The target was an FMN flavoprotein from Mycobacteriales.

Target sequence: MTDLKMTAAERTEFLGDNHVAIIAIERTDKPPLAVPIWYRLDEAGDIEIWTELGSLKERCIRASGRFSLAVQQETTPYRYVSVGGPASIRESATSADVLPIVRRYVSDDEMDDYLAENYTDKAVLITMRPEVWNSADYSKE

Starting nanobody, numbered sequentially along the chain: QLQLVESGGGLVQAGGSMRLSCAASRNLAFYAMGWHRQAPGKQRELVAKIVLSWTDYADSVKGRFTISRDNTKNTVYLQMNSLKVEDTAVYYCAAQPPPISSGYWGQGTQVTVSS

Co-folded model of the target and the binder:
């Protein structure tokens, strides 16, 4: 049985593909919040997401100070990456701040409509520093 | 702007099957898509949700209902098998971009299951 772990370069390539992640955020006296989220890997190697001030995601991240993402490919070969670490929140994110995330999921010709419909000055940009990694690439089997 | 139009509802006998469709006016491949329902006198409840390959179902419909999508047609489906009188409700299509809590709703389609 060979080692299925991804290298740092392989994880970066995998996360750069168009995936919708599951974000996992711990909560006091409840199961962790686990829901879909759009993300990107920024130039510093940090995970960026955006959401709205006052949303359940934002409140849970603010309370815990950290989160994990899980990203998987269920078609052959199976691959997954899980990554977690401390997170910081920047309030009053501009549309320019969220655009690099949104551009991964919304085509350029739909972007103006998407932002008009969904971006507000309640936007928060959340940055997580990756510290704990788990991965598997079954093409290495 | 974004429009969701449900179709396929109607009257069906208990034990029967029905497929609902939700046509979107643009590509929603990376949105969370779902079906909710509202029976008379009850709150709207999630029935099924799909994001890419991830699906989730209400306990009351597991094994009987299947959500699927065809991104080439911008359409989401709900296949409903082994229908029960308790499944009678208005069924709503919903689309939600994962970063935000608000989303888009269709007008609804009535499903009536007779005994």
């Amino acid at each position: 049985m060979t080692d299925l772990k991804m290298t740092a370069a392989e994880r970066t390539e995998f996360l750069g593909d168009n995936h919708v992640a599951i974000i996992a955020i711990e909560r006091t006296d409840k199961p962790p919040l686990a829901v879909p989220i759009w993300y990107r890997l920024d130039e510093a190697g940090d995970i960026e997401i955006w959401t709205e001030l006052g949303s359940l995601k934002e409140r849970c991240i603010r309370a815990s100070g950290r989160f994990s993402l899980a990203v998987q490919q269920e078609t052959t070969p199976y691959r997954y990456v899980s990554v977690g670490g401390p997170a910081s929140i920047r309030e009053s994110a501009t549309s320019a701040d969220v655009l690099p995330i949104v551009r991964r999921y919304v085509s350029d010709d739909e972007m103006d409509d998407y932002l008009a419909e969904n971006y507000t000055d309640k936007a928060v940009l959340i940055t997580m520093r990756p510290e704990v990694w788990n991965s598997a690439d079954y093409s290495k089997e | 702007q974004l429009q969701l139009v449900e179709s396929g509802g109607g009257l069906v006998q208990a034990g029967g099957s029905m497929r609902l469709s939700c046509a979107a006016s643009r590509n929603l491949a990376f949105y969370a898509m779902g079906w909710h329902r509202q029976a008379p006198g009850k709150q709207r409840e999630l029935v099924a949700k799909i994001v890419l390959s991830w699906t989730d179902y209400a306990d009351s419909v597991k094994g009987r209902f299947t959500i699927s999508r065809d991104n080439t047609k911008n359409t989401v489906y709900l296949q409903m098998n082994s229908l029960k009188v308790e499944d009678t409700a208005v069924y709503y299509c919903a689309a939600q971009p994962p970063p935000i809590s608000s989303g888009y709703w269709g007008q609804g389609t009535q499903v009536t299951v007779s005994s």

Every structure and binding outcome described here was computed, and none was measured.

The first candidate carried the binder mutations S53->V + Y104->D. In CDR2, S53 had hydrogen-bonded to target E74, while Y104 in CDR3 had rested on target E117 and hydrogen-bonded to both it and N118. Computed binding went down. No reliable pose emerged, but valine cannot replace a hydroxyl's bond, and aspartate may have been repelled by E117.

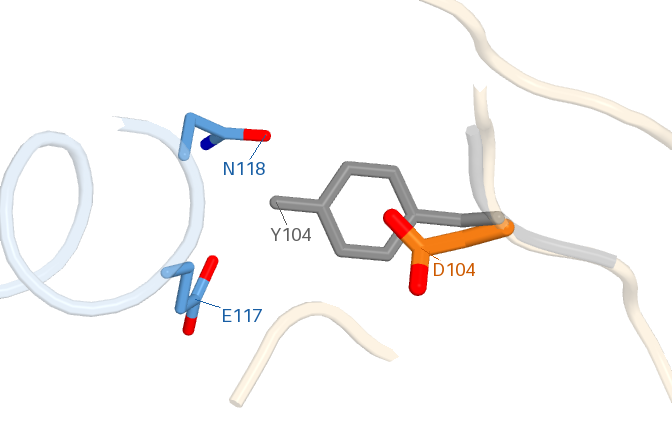
Binder Y104->D is shown with the old side chain in gray, the new one in orange, and target E117 and N118 in blue. In every panel, a dashed line is a polar contact in that particular model; some don't hold up in repeat predictions, and the text doesn't count them.

Next came S53->K + P97->F, changing the serine that bonded to target E74 and a CDR3 proline that lay against target W38 and Y114. Predicted binding was far weaker, and the binder could not be placed with confidence. Phenylalanine may have crowded the target's two rings, though the lysine could also have been responsible.

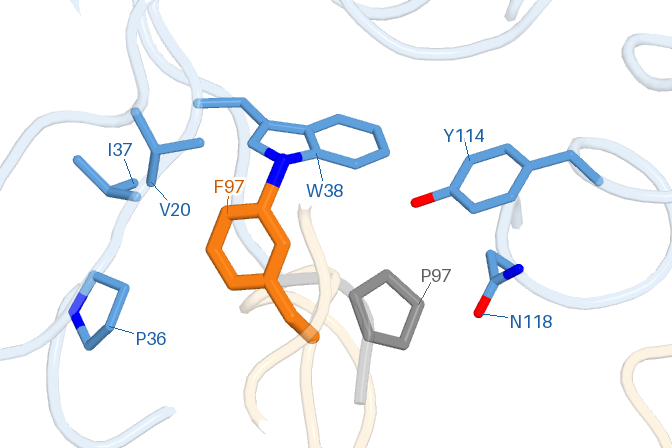
Binder P97->F is shown near target W38, Y114 and N118.

In W54->N + P99->T, the binder's tryptophan had touched target I22. Its proline had nestled against target W38 and W50, with a backbone hydrogen bond to T51. The predicted effect was strongly negative. There was no trustworthy structure to inspect, but polar threonine was plausibly a poor substitute for a proline ring among tryptophans.

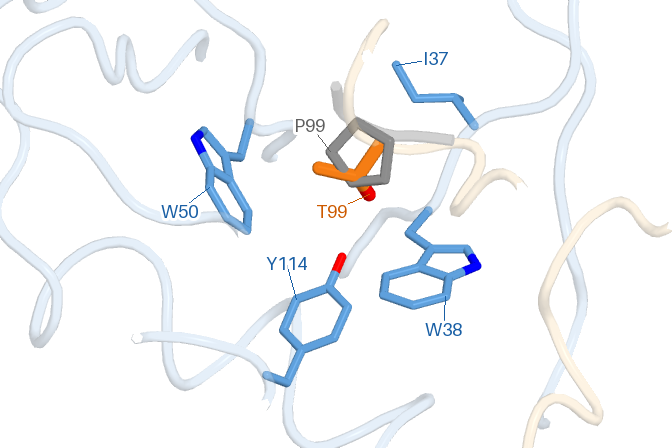
Binder P99->T appears with target I37, W38, W50 and Y114.

P99->L changed only that proline, the partner of target W38, W50 and T51. Computed binding fell steeply, and no dependable pose remained. Since leucine is also nonpolar, hydrophobicity was apparently not enough. The site probably favored proline's compact shape, or the way it restrains the loop's backbone.

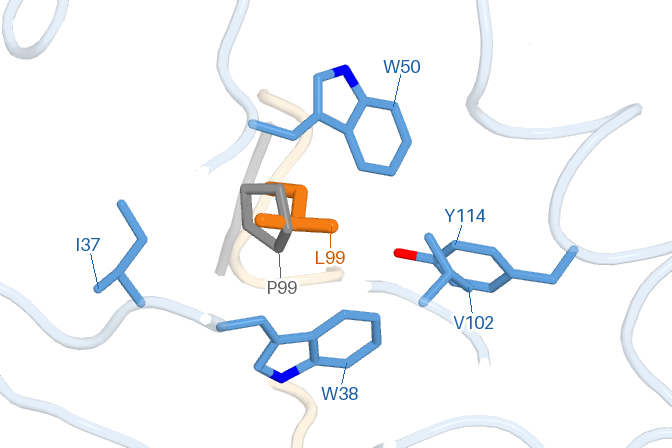
Binder P99->L is drawn among target W38, W50, V102 and Y114.

The following candidate was F30->H + P97->R. In CDR1, F30 had contacted target N18, V20, W38 and Y105 and made a backbone hydrogen bond to W38, while binder P97 had touched W38 and Y114. The pair was predicted to be very harmful. The binding geometry was uncertain, but a more polar ring and a long, charged chain may both have suited this aromatic patch poorly.

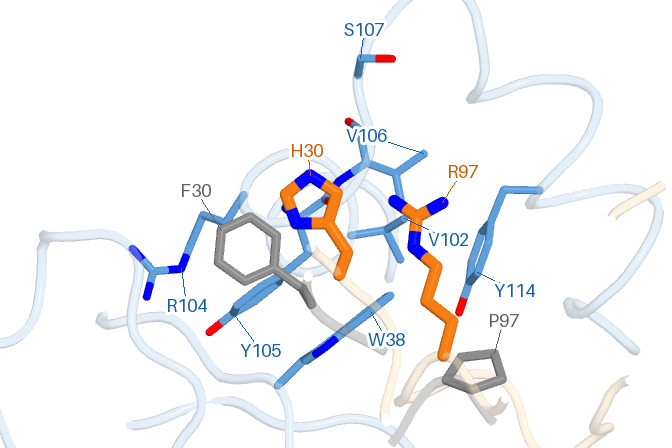
Binder F30->H + P97->R is laid onto the earlier design's pose, near target W38, Y105 and Y114.

R26->K + F30->N replaced the same phenylalanine, along with a CDR1 arginine that had leaned on target E110 and formed a salt bridge with E117. Predicted binding was weaker, with no convincing placement of the binder. Lysine kept the positive charge, so the lost ring seemed the likelier cause, although the two mutations were not separated.

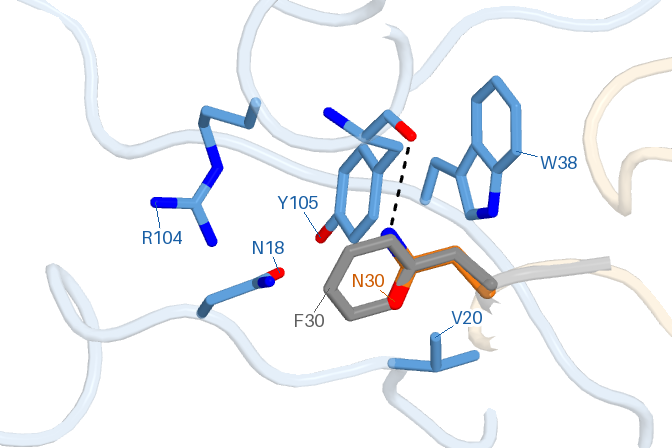
Binder F30->N is shown beside target N18, V20, W38 and Y105.

P98->Y altered the middle of three CDR3 prolines, which had covered target P36, I37 and W38 and made a backbone hydrogen bond to K57. Computed binding went down sharply. The complex could not be modelled reliably, but tyrosine may simply have been too large for the space against the target's strand.

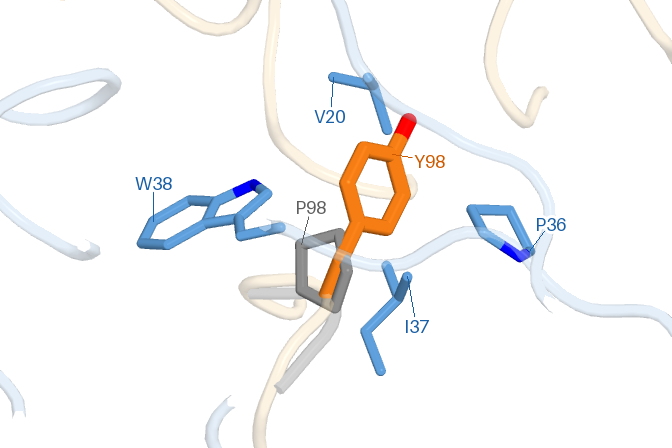
Binder P98->Y appears with target V20, P36, I37 and W38.

In R26->L + V51->I, the binder's arginine had engaged target E110 and E117, and its CDR2 valine had touched target V20 and P36. The predicted effect was negative. L26 kept the E110 contact without the salt bridge, I51 reached only P36, and binder S101 lost its backbone hydrogen bond to target E52. These losses may have added up.

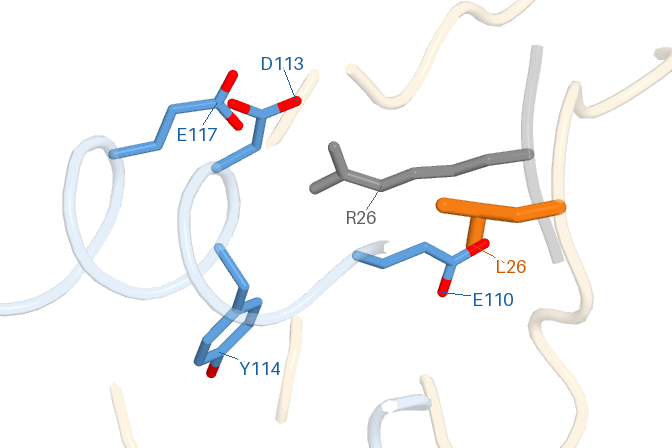
Binder R26->L is drawn with target E110, D113, Y114 and E117.

R26->H + F30->Q exchanged the arginine paired with target E117 and the phenylalanine lying against target V20, W38 and their neighbors. Predicted binding was much weaker, and the pose was unresolved. Histidine is mostly uncharged and glutamine has no aromatic face, so charge pairing and packing may have suffered together.

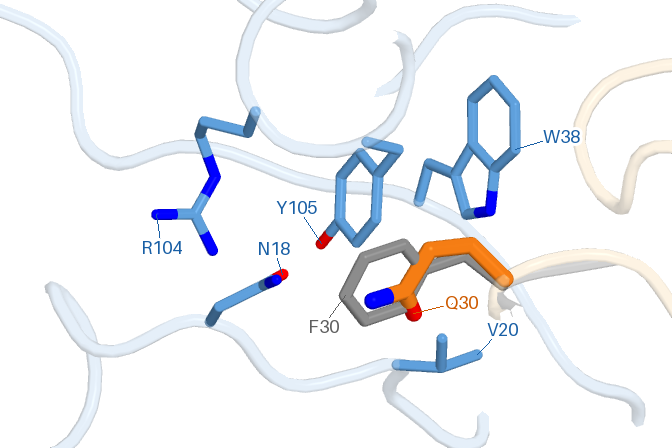
Binder F30->Q is shown near target N18, V20, W38 and Y105.

Another candidate, R26->Y + L52->I, changed the arginine beside target E110 and E117 and a CDR2 leucine that touched target V20. It was predicted to be harmless but no improvement, so the starting design remained the current lead. Y26 rested on E110, I52 kept V20, and binder Q1 gained a backbone hydrogen bond to target D113. The salt bridge thus seemed dispensable here, perhaps because other contacts compensated.

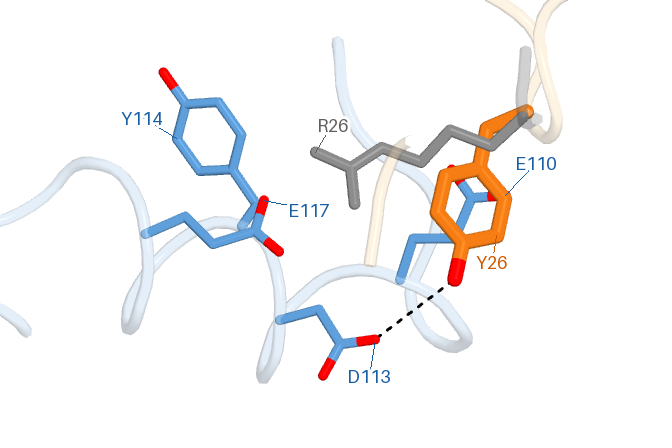
Binder R26->Y appears beside target E110, D113, Y114 and E117.

S101->D replaced a CDR3 serine that had hydrogen-bonded to target E52 through both backbone and side chain. Computed binding went up, and this candidate became the current lead. D101 gave up the E52 bonds, settled against target S55 and formed a salt bridge with K57. A negative charge within reach of that lysine was probably worth more than the serine's bonds.

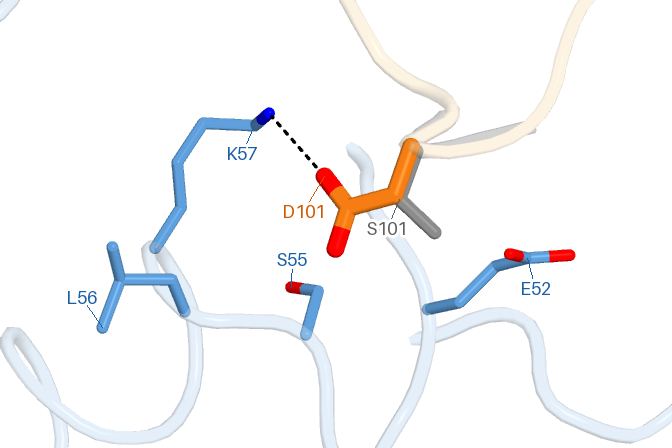
Binder S101->D is shown with target E52, S55, L56 and K57.

On that background came S53->R + P98->L. The serine had bonded to target E74, and the proline had met target P36, I37, W38 and K57. The predicted effect was severely negative, and no credible pose was found. Leucine may have fitted the strand badly, or arginine may have been too bulky in place of serine.

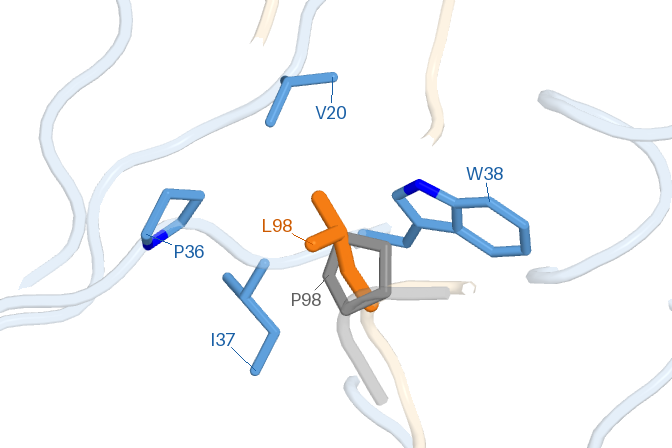
Binder P98->L is drawn near target V20, P36, I37 and W38.

W54->S + P97->N changed a tryptophan that had no consistent target contact in the current lead, and the proline beside target W38 and Y114. The pair was predicted to be helpful and was carried forward with S101->D.

S54 only grazed target E74, whereas N97 stayed against target Y114 and hydrogen-bonded to it and N118. Binder N27 gained a backbone hydrogen bond to target E110, although binder Y31 lost its contact with Y114 and binder Y104 let go of E117. Asparagine may have supplied polar bonds where phenylalanine and arginine were too large, but its contribution was not isolated.

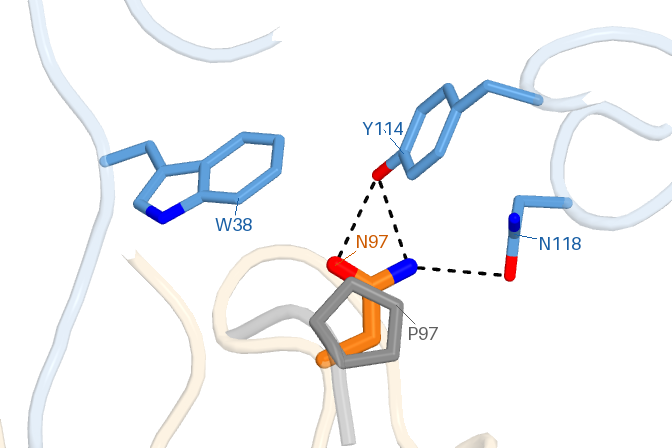
Binder P97->N appears with target W38, Y114 and N118.

P98->I + I100->T altered two CDR3 residues. The proline had lain on target P36, I37 and W38 with a backbone bond to K57, and the isoleucine had touched target W50 and E52. Predicted binding was stronger, making this the current lead.

I98 kept the packing without the backbone bond, and T100 added target T51 to its contacts. Binder R26 gained a salt bridge with target D113, binder F30 traded target N18 and V20 for V106, and binder N27 lost its backbone bond to E110. Proline was evidently not essential at 98. Isoleucine, branching close to the backbone, may have fitted better than leucine or tyrosine, though neither mutation could claim the gain alone.

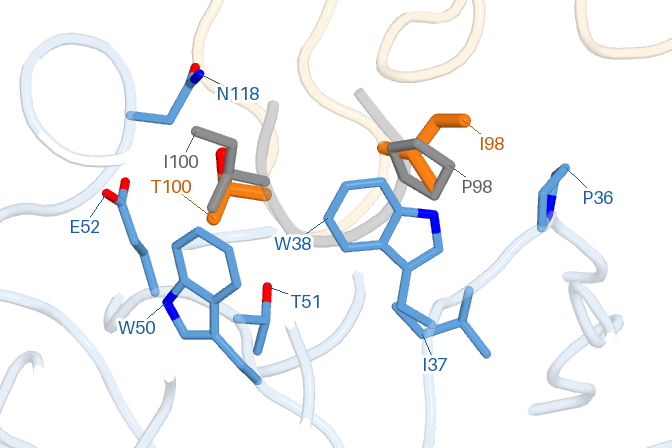
Binder P98->I + I100->T is shown along target P36, I37, W38, W50, T51 and E52.

N27->Y replaced a CDR1 asparagine whose side chain hydrogen-bonded to target E110. Computed binding dropped a long way. Y27 lay against E110 without that bond, while binder F30 and Y31 gained contacts with target Y105 and Y114, respectively. Depriving the glutamate of a polar partner may have been costly, but the contacts did not fully explain so large a fall.

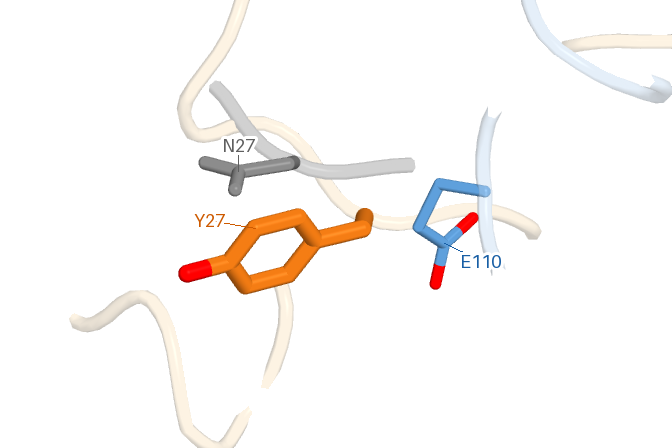
Binder N27->Y is drawn beside target E110.

F30->Y added a hydroxyl to the ring that now sat among target W38, V106, E110 and Y114. Predicted binding was essentially unchanged, and the mutation was not kept. Y30 retained those contacts and hydrogen-bonded to target E110 and the backbone of S107. Binder N27 gained a backbone bond to E110, and binder Y31 a hydrogen bond to target E117. The new bonds may only have repaid the cost of taking polar groups out of water.

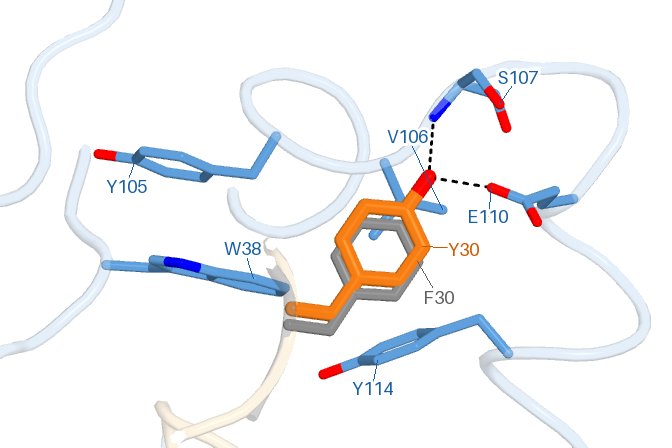
Binder F30->Y appears among target W38, V106, S107, E110 and Y114.

Y31->F removed the hydroxyl from a CDR1 tyrosine that hydrogen-bonded to target N118. It was predicted to be harmful, and the current lead stood. F31 lost that bond and lay against target W38 and Y114. Binder R26 traded its salt bridge with target D113 for contact with E110, and binder F30 exchanged packing on W38 for a backbone bond to it and contact with target V20. The hydroxyl may have helped position the whole loop.

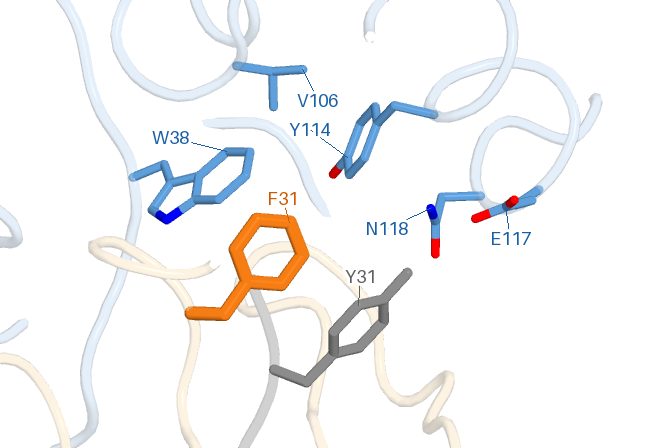
Binder Y31->F is shown with target W38, Y114, E117 and N118.

The best design overall carried W54->S + P97->N + P98->I + I100->T + S101->D. Its predicted binding was far stronger than that of the start, and its interface was modelled with confidence.

Final sequence: QLQLVESGGGLVQAGGSMRLSCAASRNLAFYAMGWHRQAPGKQRELVAKIVLSSTDYADSVKGRFTISRDNTKNTVYLQMNSLKVEDTAVYYCAAQNIPTDSGYWGQGTQVTVSS

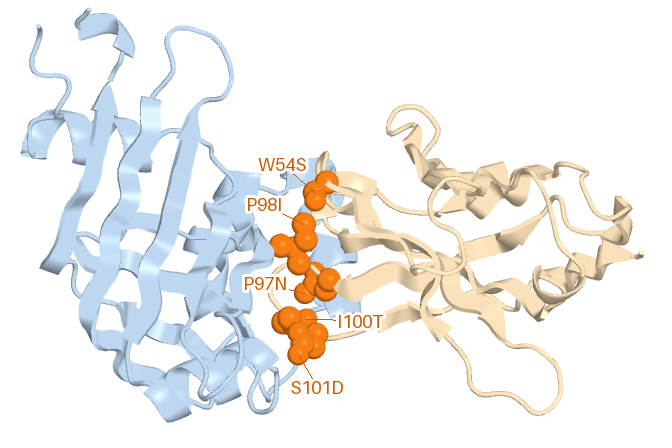
The whole final complex is shown with the target in pale blue, the binder in pale orange, and the side chains that differ from the start as orange spheres.

For this target, the predictions favored a closely fitted CDR3 around target W38 and W50. Binder position 99 did best as proline, and aspartate at 101, facing target K57, was the only gain traced to a single mutation. Asparagine at 97 beside target Y114, isoleucine at 98 on the P36 to W38 stretch, and threonine at 100 along W50 to E52 were each favored as part of a pair.

In CDR1, the predictions favored phenylalanine or tyrosine at 30, asparagine at 27 for target E110, and tyrosine at 31 for target N118. Binder R26 complemented the acidic helix at target D113 and E117, though it appeared replaceable, and binder Y104 hydrogen-bonded to the same helix. CDR2 offered nonpolar V51 and L52 to target P36 and V20, and needed no tryptophan at 54.

The clearest things to avoid in the binder were tyrosine at 27 or 98, leucine at 99, and loss of the hydroxyl at 31. Paired mutations argued less firmly against bulky residues at 97, histidine or amides at 30, aspartate at 104, and replacing S53. Throughout, computed binding seemed to reward well-fitted shapes and well-placed polar groups more than extra contacts alone.